The target is a putative restriction endonuclease domain-containing protein from Eubacteriales, or possibly one domain of it: MAAPPNRGHQRIVGELYTIINNYIKKKNGRCEVDIAPFAVFLNEDDNNYVEPDISVICDEDKLNDRGCSGAPDWIIEVVSPSSRRMDYIIKLFKYRTAGVREYWIVDPEKNRITVYDFDEENGGEYSFDDVISCGIYEDLMIDFKDLQIK

The starting binder is a nanobody (VHH) of 123 residues: EVQLVESGGGLVQPGGSLRLSCAASGYKFSRKGMSWVRQAPGKGLEWIGRIWSEGGTDYNPSLESLVTISRDNSKNTLYLQMNSLRAEDTATYYCARVLGPYKPPSIGNLGYWGQGTTVTVSS

Backbone model:
């Protein structure tokens, strides 16, 4: 059983949620943003689910009272020491295979944001000094300097 | 580099039909929504409609009965079918990529515009 998330992890998740959700509301986007605990069933197996730190779901037909049935469009995981190998290795494979379109790994301890754009089959590595956009909302700019933990 | 190239424009008689094409390259066409926009001489941009990656469409209500948007993901090509053309349909027609899943259509949410193809409806 993984240790509870620390304060830095929770602050970054909350700030990212706020930025993305405010953008979607302002632009009248159709996607929903959800934060853990929130169940995502990547396939039809009711016992095989994940709880991503942040899920952006643009297909309303996937949403129900249990959470999300099928792959979200965009997943963000904020790394903690107990989750690092899972986020970089195991979840990368799971999300790509399930049809997730974009996957971000935010690793504050390593000052690194890894972006996988599965639609374009590319990506990049960034730091918290960067402004990063995603392929789901190409005009959404996230300034990671604002997310650094003091 | 994302490129969009329109073709199929030309001179057509009133009451006629025309199909415009938009050839896409430099990105995964099947993964992105697309839109058609036109600009009549001396006028502003008028949004025609959009088609999502899965094939769903939205149209400008004033043009809905006159146009059909389709796509062929195997050919990386977007189409605009126009019927019962009138002189006021004379315009330059552009395709563009939809930059995100926005509920209302907006010209401001489009990017990577083509150079356009001109349609002239004249007897």
């Amino acid at each position: 059983m993984a240790a509870p998330p620390n304060r830095g992890h929770q602050r970054i998740v909350g700030e990212l949620y706020t930025i993305i959700n405010n953008y979607i509301k302002k632009k009248n986007g159709r996607c929903e943003v959800d934060i853990a605990p929130f169940a995502v069933f990547l396939n039809e197996d009711d016992n095989n689910y994940v709880e991503p730190d942040i899920s952006v779901i643009c297909d309303e037909d996937k949403l129900n009272d249990r959470g999300c049935s099928g792959a979200p469009d965009w997943i963000i995981e904020v790394v903690s020491p107990s989750s690092r190998r899972m986020d970089y290795i195991i979840k990368l494979f799971k999300y790509r295979t399930a049809g997730v379109r974009e996957y971000w790994i935010v690793d504050p301890e390593k000052n690194r944001i890894t972006v996988y754009d599965f639609d374009e089959e590319n990506g990049g590595e960034y730091s918290f000094d960067d402004v990063i956009s995603c392929g789901i909302y190409e005009d959404l700019m996230i300034d990671f300097k604002d997310l650094q933990i003091k | 580099e994302v490129q969009l190239v329109e073709s199929g424009g030309g001179l057509v008689q009133p009451g006629g039909s025309l199909r415009l094409s938009c050839a896409a390259s430099g990105y995964k066409f099947s993964r992105k929504g697309m839109s058609w926009v036109r600009q009549a001489p001396g006028k502003g941009l008028e949004w025609i409609g959009r088609i999502w990656s899965e094939g769903g469409t939205d149209y400008n209500p004033s043009l809905e009965s006159l146009v059909t948007i389709s796509r062929d993901n195997s050919k990386n090509t977007l189409y605009l079918q126009m019927n019962s053309l009138r002189a006021e349909d004379t315009a330059t027609y552009y395709c563009a990529r939809v930059l995100g899943p926005y509920k209302p259509p907006s010209i401001g949410n489009l990017g990577y515009w083509g150079q356009g193809t001109t349609v002239t409806v004249s007897s």

The site is mostly loops and has two sides. One is acidic, with target Asp119, Glu120, Glu121 and Glu138, and it faces the binder's Lys28, Arg31 and Lys32 in CDR1 and Arg97 in CDR3. On the other, CDR3 lies along target Lys27 to Cys31 and against Ile136 and Tyr137, while binder Trp52 in CDR2 rests on target Arg30.

Residues are numbered sequentially along each chain, without an antibody numbering scheme. Each variant makes one substitution in the running best and is compared with it. All structures and binding outcomes here are computational estimates, and none has been measured.

It seems that K28N, when placed in the starting design, is highly unfavorable to predicted binding. Binder Lys28 lies against target Glu120 and Glu121, and its backbone hydrogen-bonds to Glu120. With asparagine there, the nanobody can no longer be placed reliably on the target. Asparagine is shorter and uncharged, so it probably lacks both the reach and the attraction that suit this acidic patch.

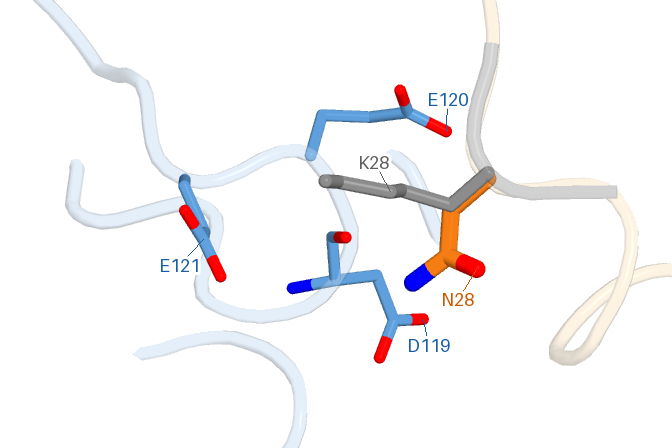
K28N laid onto the earlier design's pose, with the old side chain in gray, the new one in orange, and target Asp119, Glu120 and Glu121 in blue. In every panel, a dashed line is a polar contact in that particular model; the description keeps to bonds found in a majority of the models.

K28R appears to improve modelled binding to the target. Arginine keeps the contacts that lysine made and adds a salt bridge to target Glu121, along with packing against Asp119 and a hydrogen bond to its backbone. Farther away, binder Tyr102 picks up a hydrogen bond to target Asp139. The charge is unchanged, so the likely advantage is arginine's longer reach and its broad guanidinium group, which can engage several oxygens at once. K28R is carried forward.

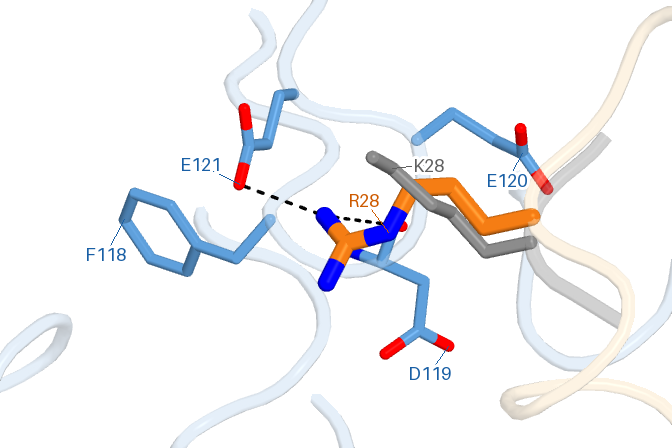
K28R beside target Phe118, Asp119, Glu120 and Glu121.

On this prediction, V98E would make binding stronger. Position 98 is near the base of the binder's CDR3, where valine only grazes target Glu138, and glutamate does no more. The contacts do not explain the gain, and adding an acid near an acidic surface is hardly an obvious route to one. V98E joins K28R in the running best.

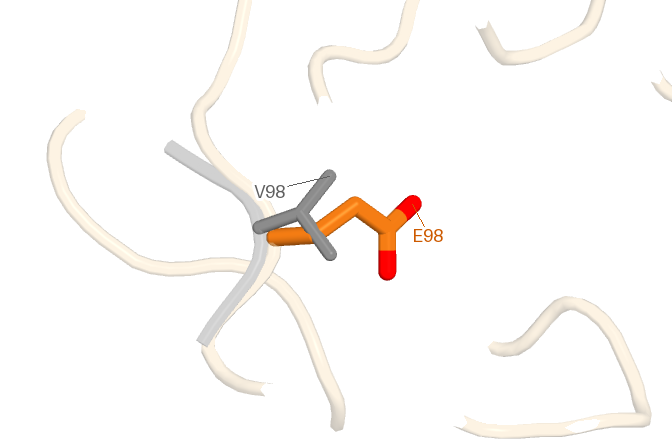
V98E, with no target residue close enough to be drawn.

In silico, the G100Y variant's affinity falls far below that of the running best. Binder Gly100, in CDR3, makes only glancing contact with target Ile136 and Tyr137, yet the tyrosine variant has no dependable bound structure. A large ring may not fit where the loop passes the target. Glycine also permits backbone angles that other residues resist, and the loop may need them.

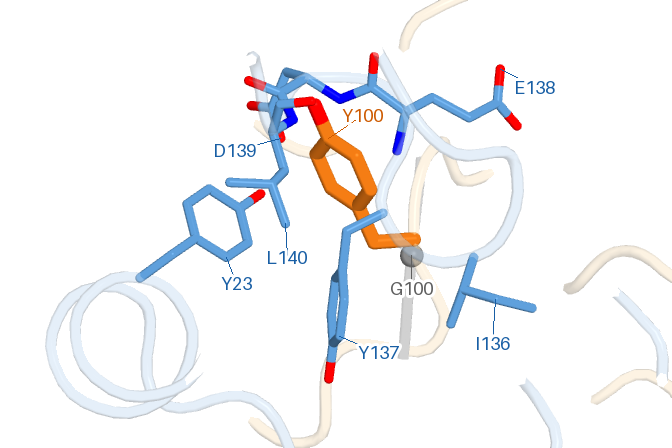
G100Y laid onto the earlier design's pose, with target Tyr23, Ile136, Tyr137, Glu138, Asp139 and Leu140.

Placed in the running best, E54G seems unfavorable to computed binding. At this stage binder Glu54, in CDR2, forms a salt bridge with target Arg30, whereas glycine makes no consistent contact. Losing that charge pair is the simplest explanation, although a more flexible CDR2 could also contribute.

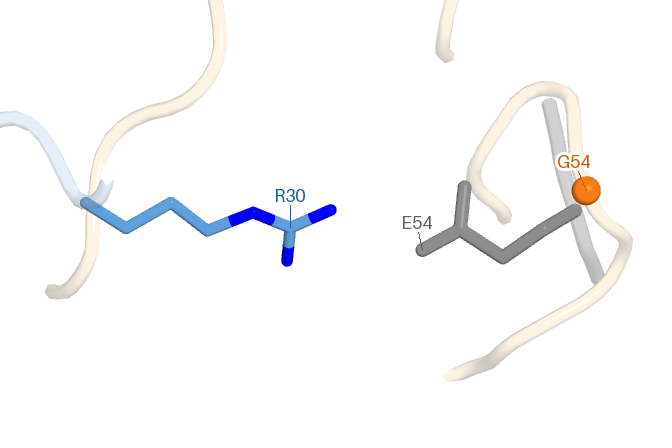
E54G beside target Arg30.

Y102E appears to impair predicted binding. Binder Tyr102, in CDR3, hydrogen-bonds to target Tyr23 and Asp139 and packs against Lys27 and Tyr137. Glutamate merely brushes the target stretch from Lys27 to Arg30, and the neighboring binder Lys103 loses its contact with target Gly29. An acid might look like a good partner for that lysine and arginine, but no salt bridge forms to make up for the lost ring and hydroxyl.

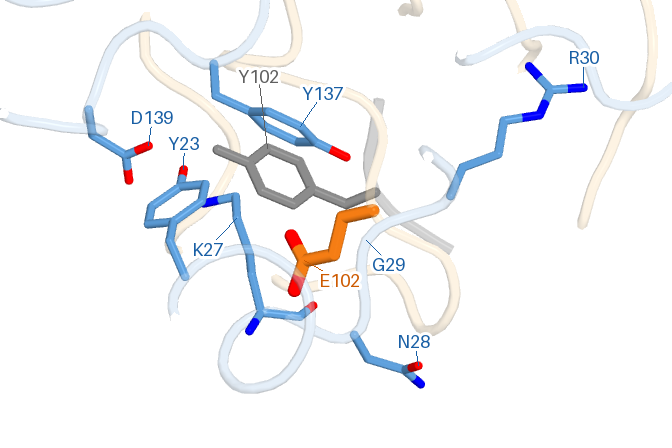
Y102E among target Tyr23, Lys27, Asn28, Gly29, Arg30, Tyr137 and Asp139.

The prediction for R31Y is weaker binding. Binder Arg31, in CDR1, lies against target Asp119 and forms a salt bridge with it, but also sits close to the like charge of target Arg101. Tyrosine removes that repulsion, touches both residues and keeps the hydrogen bond from its backbone to Arg101. It cannot form the salt bridge, however, which suggests that pairing with Asp119 is worth more than relief from the nearby positive charge.

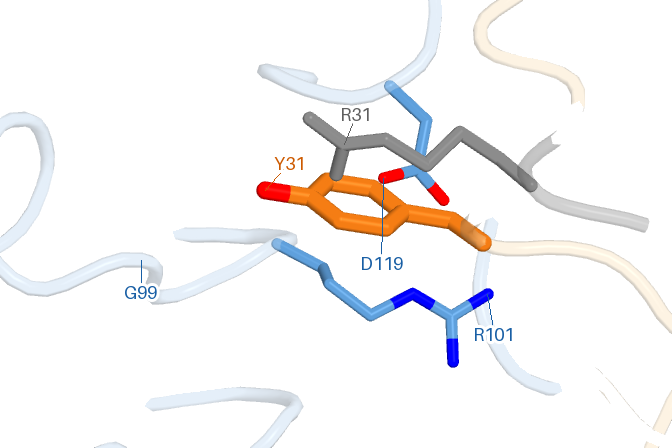
R31Y beside target Gly99, Arg101 and Asp119.

The G100S variant's computed affinity declines sharply relative to the running best. Where glycine lets CDR3 skim past target Ile136 and Tyr137, serine leaves the binder without a well-defined placement. Serine is small, so the bulk of a ring cannot be the whole problem at this position. Either there is almost no room for a side chain or the loop depends on glycine's backbone freedom.

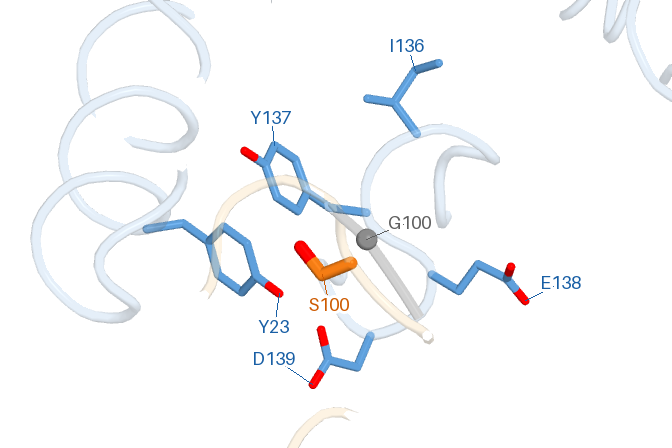
G100S laid onto the earlier design's pose, with target Tyr23, Ile136, Tyr137, Glu138 and Asp139.

It seems that L99D is very unfavorable to modelled binding. Binder Leu99, in CDR3, rests against target Glu138, and the two backbones share a hydrogen bond. The aspartate variant gives no trustworthy complex to inspect. A plausible cause is that it puts a negative charge right beside target Glu138 and Asp139 while giving up leucine's packing surface.

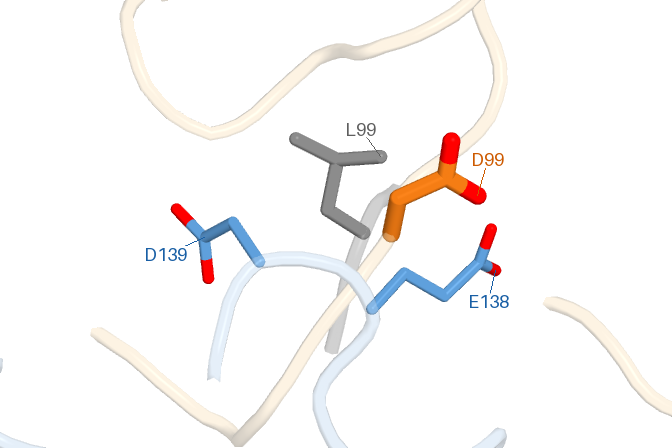
L99D laid onto the earlier design's pose, with target Glu138 and Asp139.

K32L appears to impair predicted binding severely. Binder Lys32, in CDR1, forms a salt bridge with target Glu138 and a hydrogen bond to the backbone of Gly135, despite being near target Arg101. Leucine can make neither bond, and the binder's position becomes uncertain. As at position 31, a positive residue with a specific partner seems to be worth the cost of a like-charged neighbor.

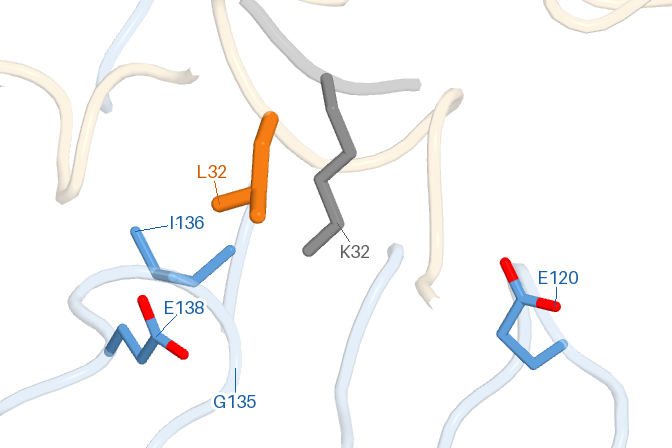
K32L beside target Glu120, Gly135, Ile136 and Glu138.

On this prediction, L99K would leave binding about the same. Lysine preserves leucine's backbone hydrogen bond and packing with target Glu138, and extends to Asp139 for a salt bridge. Binder Arg97 also gains a salt bridge, with target Glu120. Against that, hydrogen bonds disappear between binder Arg28 and target Asp119, binder Tyr102 and target Asp139, and binder Asn109 and target Lys27. The gains and losses may simply cancel, and the running best keeps Leu99.

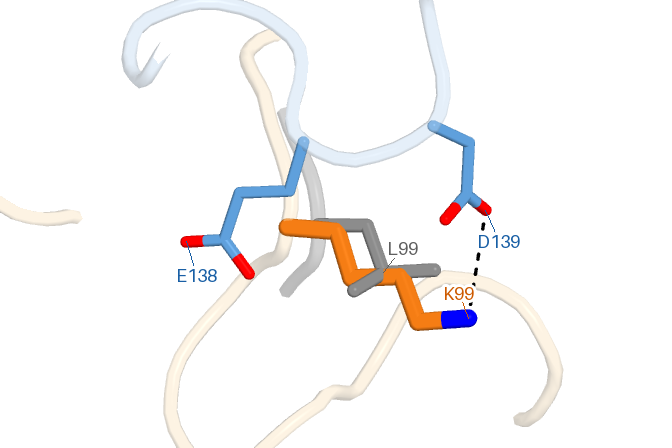
L99K beside target Glu138 and Asp139.

In silico, the Y102Q variant's affinity drops steeply from that of the running best. No reliable bound arrangement emerges once binder Tyr102 is gone, along with its links to target Tyr23, Lys27, Tyr137 and Asp139. Glutamine is neutral, so the earlier loss with glutamate is unlikely to be only a matter of charge. Both lack the aromatic ring that provides packing and holds the hydroxyl in place. The contacts do not show why glutamine fares worse.

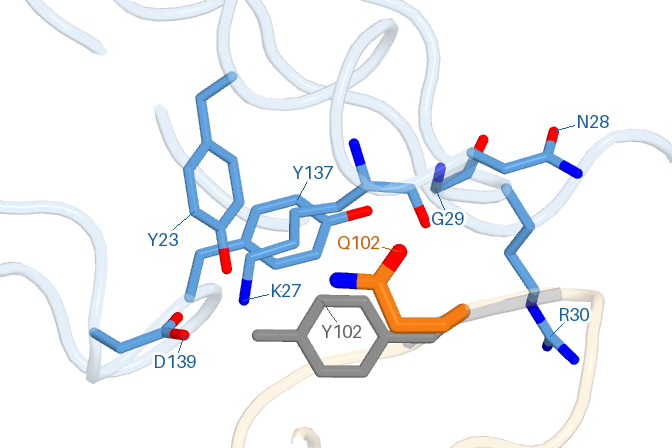
Y102Q among target Tyr23, Lys27, Asn28, Gly29, Arg30, Tyr137 and Asp139.

Placed in the running best, P104D seems highly favorable to predicted binding. Binder Pro104, in CDR3, simply leans on target Asn28, whereas aspartate makes a hydrogen bond with it. A carboxylate is a good acceptor for an asparagine's NH groups, and its charge may also suit a stretch that includes target Lys27 and Arg30. Removing proline could let the loop settle differently, too. Binder Arg28 stops packing against target Asp119, but any cost is outweighed, and P104D is carried forward.

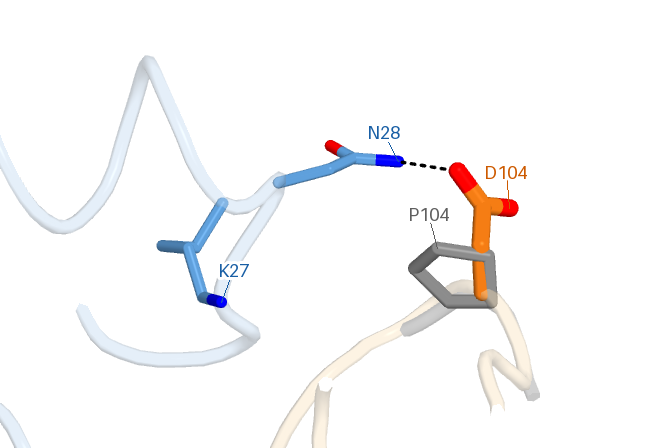
P104D beside target Lys27 and Asn28.

L99F appears to weaken modelled binding. Like leucine in the running best, phenylalanine touches target Glu138 and Asp139 and keeps the backbone hydrogen bond to Glu138. The differences lie elsewhere. Binder Arg28 regains its packing with target Asp119 but loses its salt bridge to Glu121, binder Pro101 loses contact with target Ile136, and binder Arg31 comes close to target Arg101. The rigid ring may shift the binder enough to disturb these other contacts.

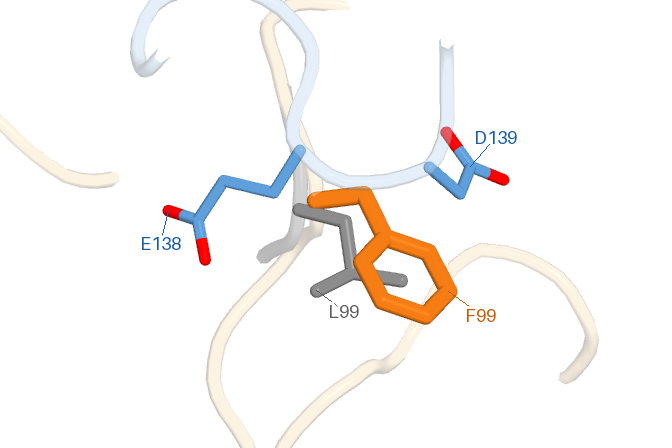
L99F beside target Glu138 and Asp139.

G100Q is predicted to make binding much weaker. Where glycine hardly meets the target, glutamine gains a hydrogen bond to the backbone of target Glu138, and binder Arg28 and Arg31 gain some packing. But binder Arg97 loses its salt bridge to target Glu138, binder Arg28 and Lys32 lose their hydrogen bonds to target Glu120 and Gly135 respectively, and binder Arg31 nears the positive target Arg101. Taken with tyrosine and serine, this suggests that a side chain at position 100 upsets the fit of the wider interface.

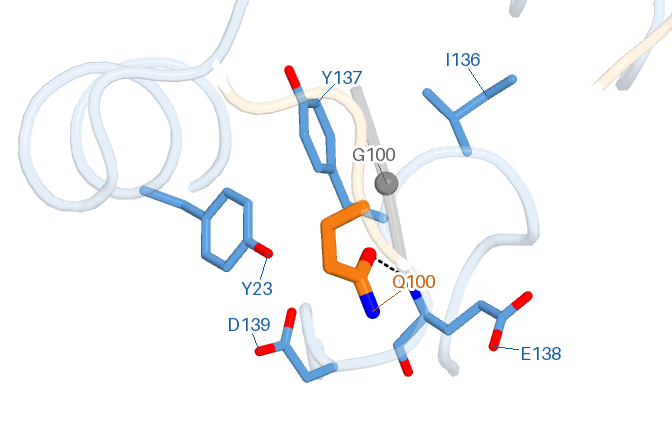
G100Q among target Tyr23, Ile136, Tyr137, Glu138 and Asp139.

The W52F variant's computed affinity is on par with the running best. Phenylalanine in CDR2 lies against target Arg30 as tryptophan does, and the only other change is that binder Arg31 sits nearer target Arg101. A single aromatic ring seems to be enough for this contact. With nothing gained, Trp52 stays.

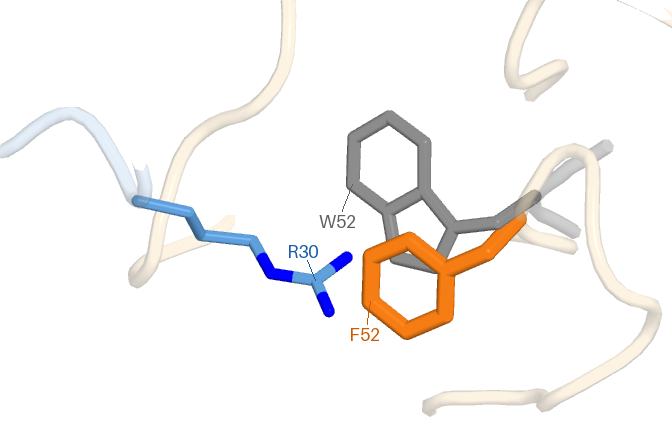
W52F beside target Arg30.

The best design overall carries K28R, V98E and P104D, and is predicted to bind far better than the start, with a confidently modelled interface: EVQLVESGGGLVQPGGSLRLSCAASGYRFSRKGMSWVRQAPGKGLEWIGRIWSEGGTDYNPSLESLVTISRDNSKNTLYLQMNSLRAEDTATYYCARELGPYKDPSIGNLGYWGQGTTVTVSS

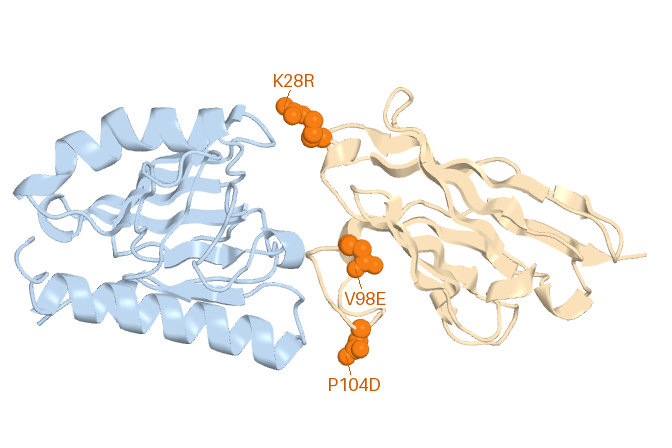
The whole final complex, with the target in pale blue, the binder in pale orange, and the side chains changed by K28R, V98E and P104D as orange spheres.

Against this target, the predictions favor long, positive side chains facing the acidic side of the site. Binder Arg28 and Arg31 cover target Asp119 to Glu121, while binder Lys32 and Arg97 converge on target Glu138. Arginine does better than lysine at position 28, and the neutral replacements tried at 28, 31 and 32 all lose ground. Around target Asn28 and Arg30 the preference turns to acids, with aspartate favored over proline at binder position 104 and glutamate over glycine at 54. Either tryptophan or phenylalanine serves at 52, and glutamate is favored over valine at 98 for reasons the contacts leave open.

In the middle of CDR3, the predictions favor preserving the loop's fit. That means leucine or lysine at 99, holding the backbone bond to target Glu138, followed by glycine at 100 and tyrosine at 102. Binder Pro101 and Lys103 make backbone bonds to target Arg30 and Asn28, and Pro101 also nestles against target Cys31, Cys58, Ile136 and Tyr137, though no variant tests either position. The changes to avoid are aspartate or a bulky ring at 99, a flexible polar residue in place of Tyr102, and a side chain at 100, where even serine is predicted to be very costly.